Interviewer: What is the target?

Designer: A winged helix-turn-helix domain-containing protein from Aeromonas.

Interviewer: The target sequence is: MKDLMLSLSDKRNFIKTQDGRFRMDLDSGVYYDNETMIGRLGLRELHVFSLLLAHQGNLVSRESILTIVWGDRVVTETVVTVAISKIRTLLKKICGNGDYIITVSGCGYIFNAEKTGMVVVEESPPPQK

The starting binder, a 78-residue miniprotein, is: GNKKEKFRYEDFEYEMEYKEILRIVENNSREGSIELLMDKALDELFEKGVYDGEDEEEYEEIEKSVIKFYDDFIKKLQ

This is the structural model for those sequences.
């Protein structure tokens, strides 16, 4: 029992599809098809995604995204547009065609996470090997 | 089938449904329409691996192509 340090639960938040085939670790952005790592969201894209998810169904302004995710860095708002498009591309791959992130022109974005059918869960770390 | 319009960026093309473009331009300002069309263009370019989002100058060229697409579409309506 005491020699099971590697078996200690190191629970992490994942977002996953209902069938469990797709899972993404919300701390690292690494995502899996079943047990196989198939990719990783970049840090900025992951933070944008997480912000939208936390406010799912509600408008998140472009200014809020820029401020929260990029802070005081000298960047243009194009970084937000690019991040949103990368997230949309991922959502299309895993959830199929659908309007999951709505652009409210001149304002910001709404993530309708319920339309994806995905859920956030706490899970053990991926199996070794 | 449905009437479609072609968007071009460098050697890459993709088609959009005419009625979808019409809905965008009829329900938004010029700036809002361009924003929405830019979203669609970026989605396609990322999906096809044509653009990876790292080059700001390339972003600006894509945006110019979207603006030209919008202006050409509006001209057809008038």
């Amino acid at each position: 029992m005491k020699d099971l340090m590697l078996s200690l639960s190191d629970k992490r938040n994942f977002i996953k599809t209902q069938d469990g085939r797709f899972r993404m670790d919300l701390d690292s952005g690494v995502y899996y098809d079943n047990e196989t790592m198939i990719g990783r969201l970049g840090l900025r894209e992951l933070h944008v995604f997480s912000l939208l998810l936390a406010h799912q169904g509600n408008l998140v302004s472009r200014e809020s995204i820029l401020t929260i995710v990029w802070g005081d860095r000298v960047v243009t708002e194009t970084v937000v547009t690019v991040a949103i498009s990368k997230i949309r591309t991922l959502l299309k791959k895993i959830c199929g065609n659908g309007d999951y992130i709505i652009t409210v022109s001149g304002c910001g974005y709404i993530f309708n996470a319920e339309k994806t059918g995905m859920v956030v869960v706490e899970e053990s770390p991926p199996p070794q090997k | 089938g449905n009437k479609k319009e072609k968007f071009r960026y460098e050697d890459f093309e993709y088609e959009m449904e005419y009625k979808e473009i019409l809905r965008i331009v009829e329900n938004n300002s010029r700036e809002g329409s361009i924003e929405l069309l830019m979203d669609k263009a970026l989605d396609e370019l990322f999906e096809k691996g044509v653009y990876d989002g790292e080059d700001e100058e390339e972003y600006e060229e894509i945006e110019k192509s979207v603006i030209k697409f919008y202006d050409d579409f509006i001209k057809k309506l008038q």

Where is the site?

Designer: Mainly along a target helix bearing T78, T81, V82, S85, K86, R88, T89 and K92, with strand residue T103 and loop residues S105 and G106 alongside. Every structure and binding verdict here is computed, not measured. Each trial mutates the best design so far, the parent.

Interviewer: The first trial makes E35Q, L42K, E47Q and E56L. Binder E35 lies against target T103 and S105 and hydrogen-bonds to G106's backbone. L42's backbone bonds to S85, E47 pairs with K92, and E56 bonds to T76. Does predicted binding match, exceed or fall short of the parent's?

Designer: It falls far short, with no reliable pose. Losing acids beside a basic surface may hurt, but no single mutation can be blamed.

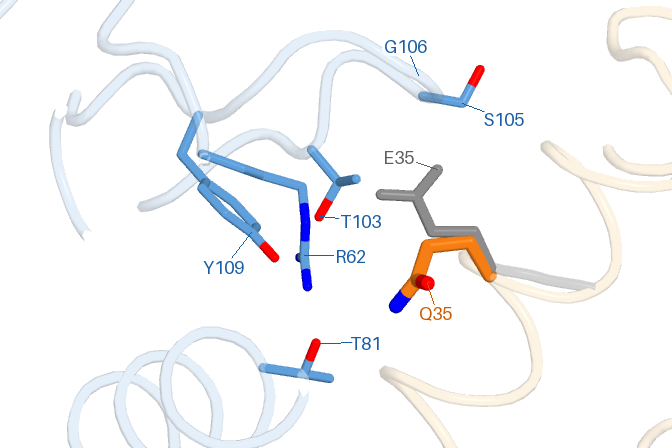
E35Q overlaid on the parent's pose near target T103, S105 and G106, with the old side chain gray, the new orange and the target blue. Each close-up shows one of several predicted models, with close polar atoms joined by dashes; the text goes by what most predictions agree on, which may be fewer bonds.

Interviewer: Now N28Y, D43Y, D52Q and E56S. Binder N28 bonds to target S105, D43 to S85 while touching R88, D52's backbone to K86, and E56 to T76. Is predicted binding compromised?

Designer: Yes, severely, and the binder can't be placed confidently. Tyrosine may crowd S85 and R88, though the other mutations could matter too.

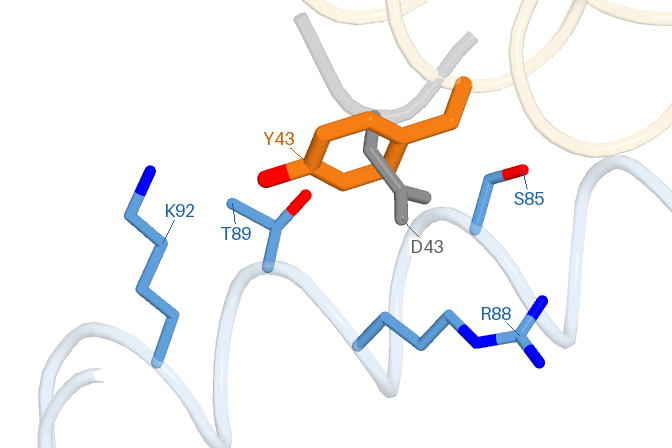
D43Y with target S85, R88, T89 and K92.

Interviewer: E35L alone replaces the helix 2 glutamate that reaches target T103, S105 and G106. Is the prediction better, worse or a tie?

Designer: Far worse, without a dependable pose. Leucine's side chain cannot hydrogen-bond, so the link to G106's backbone is probably an anchor.

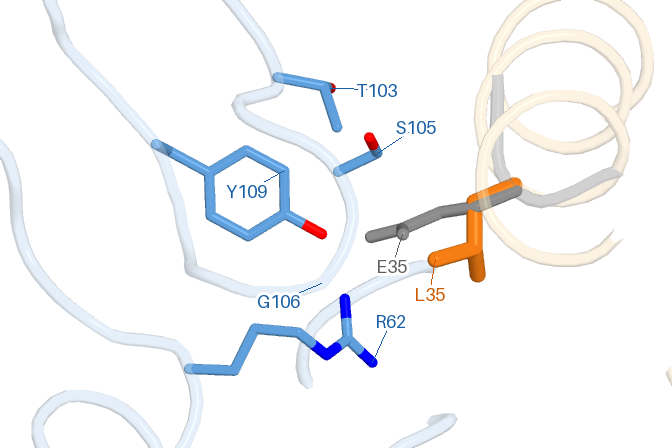
E35L overlaid on the parent's pose near target T103, S105 and G106.

Interviewer: Binder F46, also in helix 2, rests on target V82, S85 and K86. Would F46I disrupt modelled binding?

Designer: No, it enhances it, and this becomes the parent. I46 touches only K86. Binder L42 gains contact with T81, while E35 loses T103 and D43 loses its backbone bond to S85. Perhaps a smaller hydrophobic group lets the helix settle more comfortably.

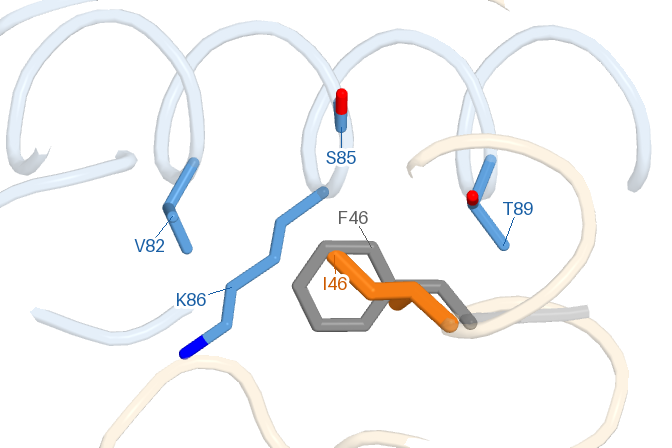
F46I with target V82, S85, K86 and T89.

Interviewer: D71E changes a helix 3 residue with no steady target contact. Is the predicted effect enhancing, neutral or detrimental?

Designer: Neutral, so the parent stays. E71 keeps the charge and remains off the interface, though binder L42 loses its contact with T81.

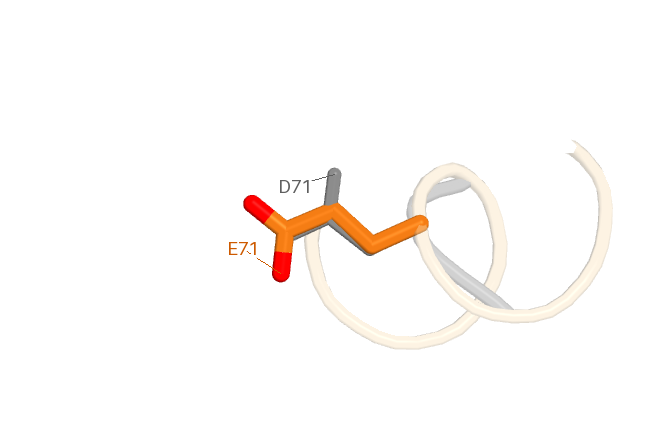
D71E, with no target residue close enough to draw.

Interviewer: I46N replaces the isoleucine against target K86. How does predicted binding compare with the parent's?

Designer: It falls far short, and no convincing pose emerges. Asparagine is similar in size but polar. Since phenylalanine and isoleucine both dock, this position probably needs a nonpolar group against the lysine's hydrocarbon stem.

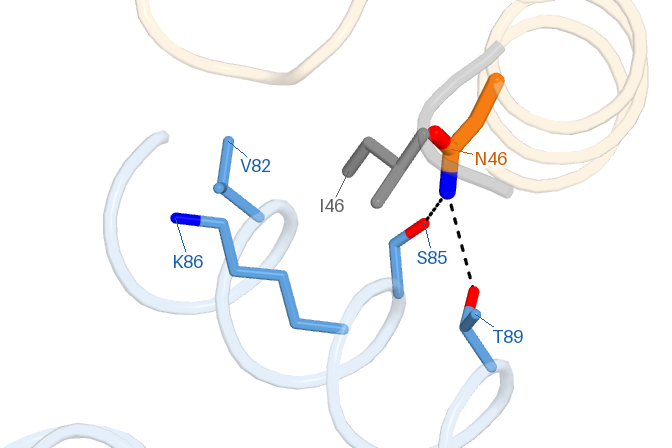
I46N with target V82, S85, K86 and T89.

Interviewer: Binder K19, in helix 1, has no lasting target contact. Does K19E compromise predicted binding?

Designer: No, it stays about the same, and the parent is kept. E19 also makes no contact, which probably explains why the charge reversal is tolerated.

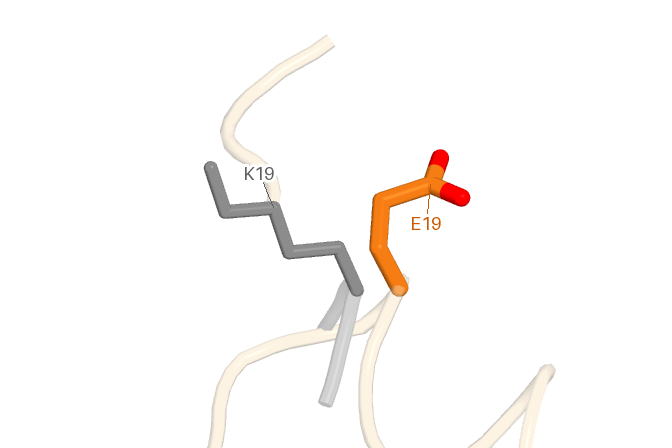
K19E, with no target residue nearby.

Interviewer: Next come D43Q, I46V, E54D and Y59A. Binder D43 meets target S85 and R88, I46 touches K86, E54 forms a salt bridge to K86, and Y59 covers T78 and V82. Better, worse or a tie in the model?

Designer: Far worse, with the pose left uncertain. One acid is neutralized and the other side chains shrink, plausibly weakening the whole grip on the target helix. Their separate effects are unknown.

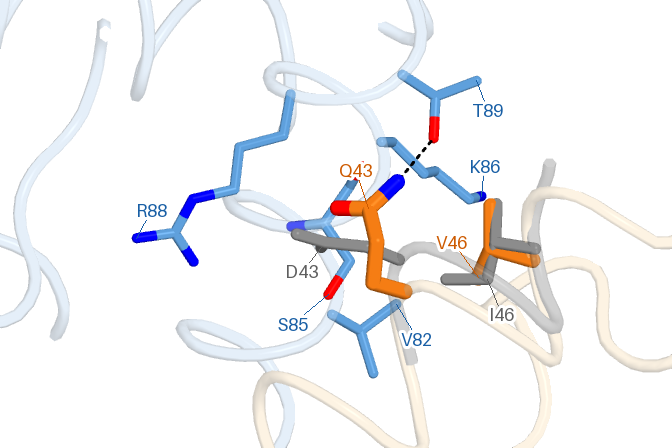
D43Q and I46V with target V82, S85, K86 and R88.

Interviewer: Y18E changes a helix 1 residue that doesn't engage the target. Would it disrupt predicted binding?

Designer: No, binding looks undisturbed, and the parent stands. E18 is also off the interface, so extra negative charge there seems to offer nothing.

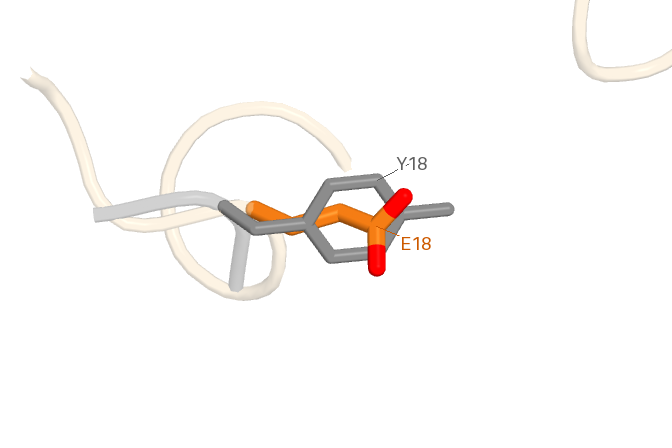
Y18E, with no target residue nearby.

Interviewer: Consider E35R, D39E, I46L and Y59N. Binder E35 contacts target S105 and G106, D39 pairs with R88 and bonds to T103, I46 touches K86, and Y59 covers T78 and V82. How would you classify the predicted effect?

Designer: Strongly detrimental, with no trustworthy pose. Arginine likely can't replace glutamate as a hydrogen-bond acceptor at G106, but this trial doesn't isolate it.

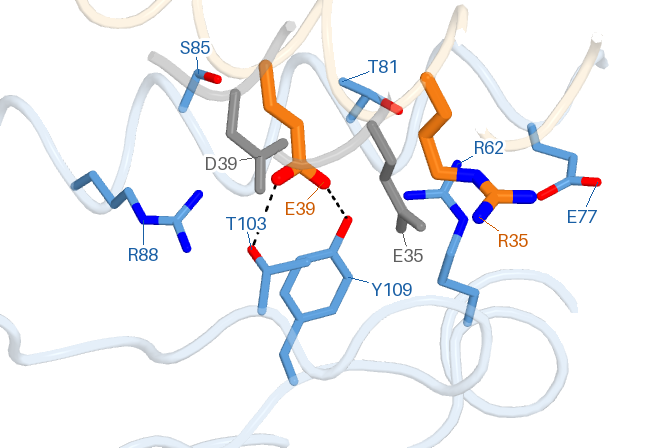
D39E and E35R with target R62, T81, R88, T103 and Y109.

Interviewer: What about E26K, S33T, D39E and E63L? Of these binder positions, only D39 holds the target, at R88 and T103. Is predicted binding retained, exceeded or reduced?

Designer: Retained, and the parent is unchanged. E39 keeps both partners and adds a hydrogen bond to Y109. Binder E35 trades packing on S105 for a hydrogen bond, while N28 loses S105 and L42 loses T81. Either acid seems workable at 39, so D39E alone is unlikely to explain the previous trial.

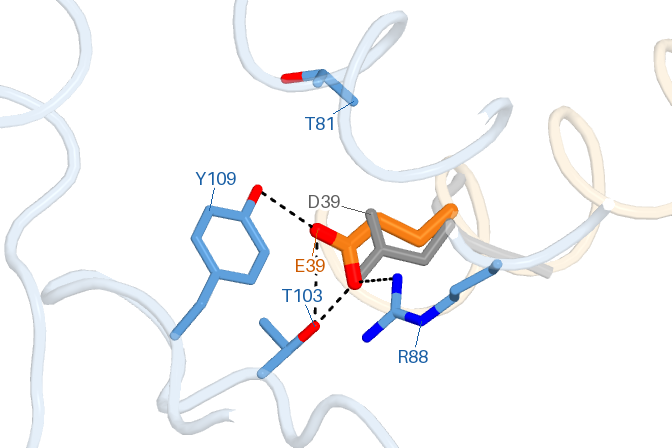
D39E with target T81, R88, T103 and Y109.

Interviewer: K6V and E17P lie in the binder's strands, E63K and D71E in helix 3. None of the old residues steadily touches the target. Do they compromise predicted binding?

Designer: They don't; they strengthen it, and all carry forward. The new residues make no steady contacts either, so contacts don't explain it. D71E alone was neutral, and an effect on the binder's fold is only a guess.

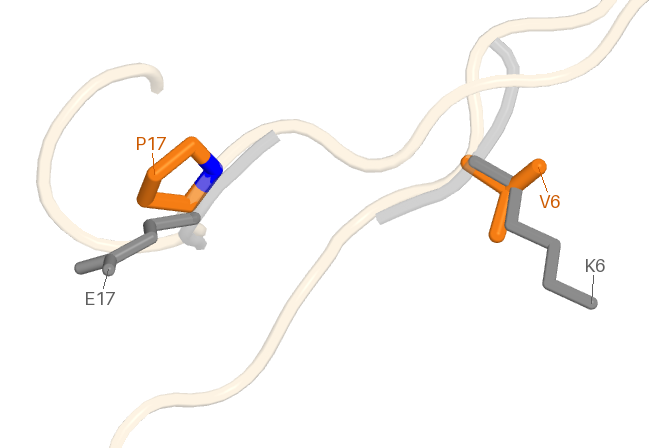
K6V and E17P, with no target residue nearby.

Interviewer: Y59H changes the helix 3 tyrosine lying on target T78 and V82. Is it predicted to be better, worse or a tie?

Designer: Worse. H59 keeps T78 but loses V82, suggesting that the smaller, more polar ring covers this patch less well.

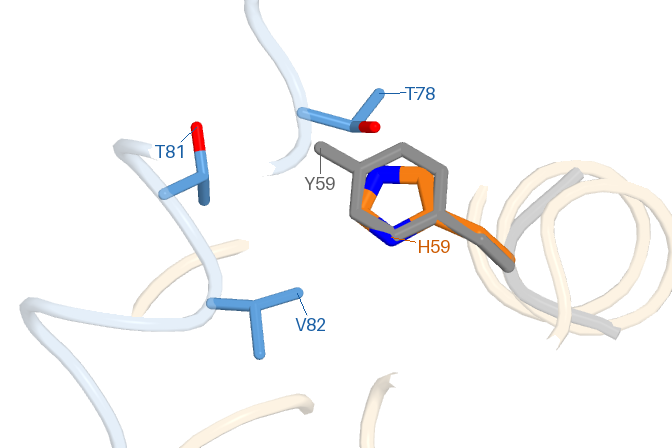
Y59H with target T78, T81 and V82.

Interviewer: Binder G32, in helix 2, just grazes target S105. Would G32D disrupt modelled binding?

Designer: Yes, it weakens it, although D32 now presses against S105. The aspartate may crowd that loop or bury a charge without a partner.

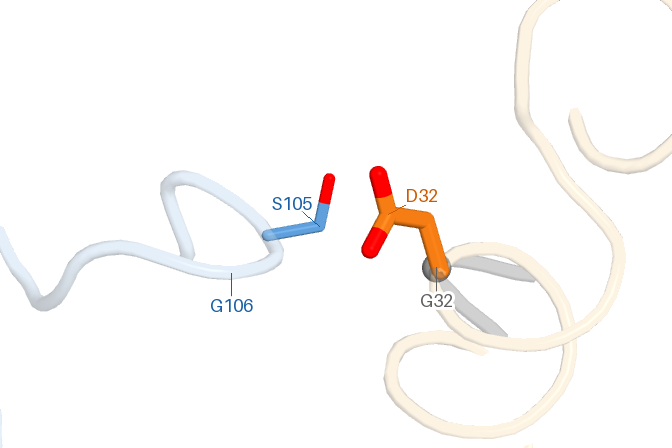
G32D with target S105 and G106.

Interviewer: Take E15P in strand 2, I21V in helix 1, L45M in helix 2 and S65A in helix 3, all lacking steady target contacts. Enhancing, neutral or detrimental in the prediction?

Designer: Enhancing, and this is the new parent. The replacements stay off the interface, so contacts give no explanation. Alanine favors helices and the others might adjust the fold, but none can be credited individually.

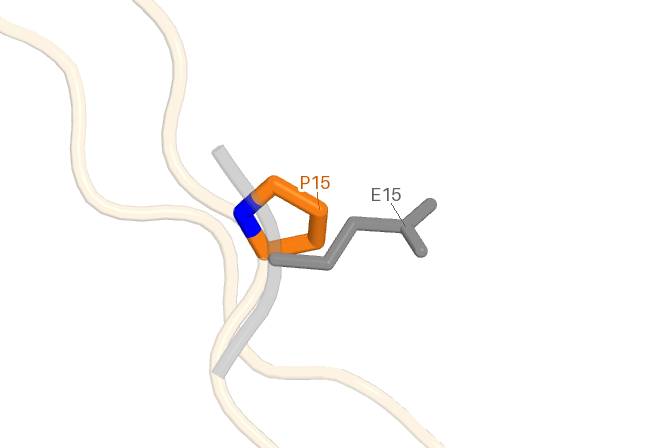
E15P, with no target residue nearby.

Interviewer: Now E35D, D43Y, G53F and Y59H. Binder E35 meets target T103, S105 and G106, D43 bonds to S85 and pairs with R88, G53 brushes V82, and Y59 covers T78 and V82. Does predicted binding hold, rise or fall?

Designer: It falls sharply, leaving no credible pose. Y59H already hurt alone. Aspartate may be too short to reach G106, and the added rings at 43 and 53 may clash.

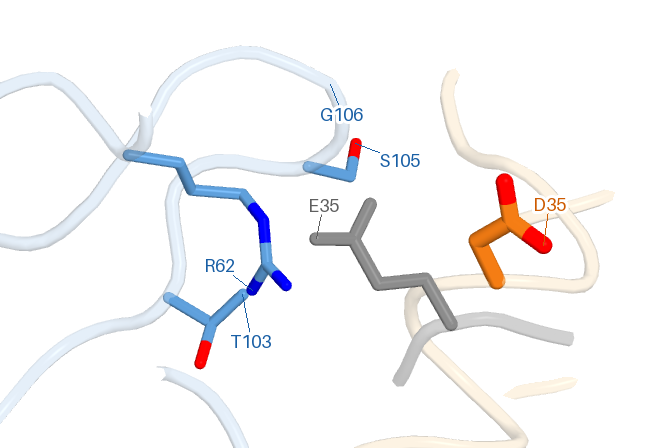
E35D overlaid on the parent's pose near target T103, S105 and G106.

Interviewer: Which design is best overall?

Designer: The one carrying F46I, then K6V, E17P, E63K and D71E, then E15P, I21V, L45M and S65A. It is predicted to bind far better than the start, with a confident interface.

Its sequence is: GNKKEVFRYEDFEYPMPYKEVLRIVENNSREGSIELLMDKALDEMIEKGVYDGEDEEEYEEIKKAVIKFYEDFIKKLQ

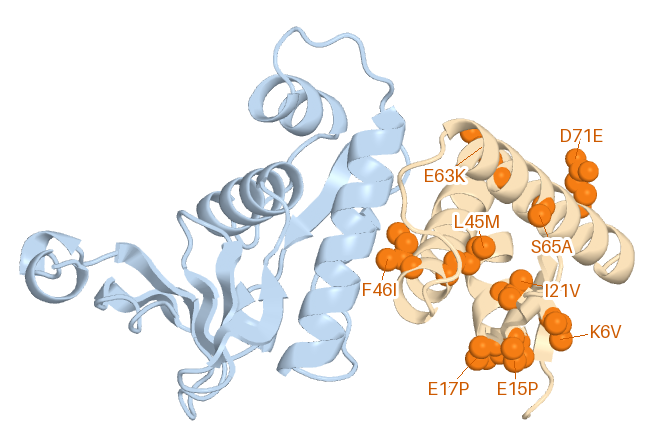
The final complex, with the target pale blue, the binder pale orange and side chains that differ from the start as orange spheres.

Interviewer: What does this target want from a binder?

Designer: The predictions favor an acidic helix 2 with well-placed nonpolar groups. Binder E35 bonds to target G106's backbone, L36 rests on T103, and an acid at 39 joins R88 and T103. D43 engages S85 and R88, and E47 pairs with K92. Target K86 is held by I46, D52's backbone and E54, while Y59 covers T78 and V82.

They favor isoleucine over phenylalanine at 46, and disfavor leucine at 35, asparagine at 46, histidine at 59 and aspartate at 32. Removing the acids at 43 and 47 looks risky too, though that evidence comes only from combined mutations.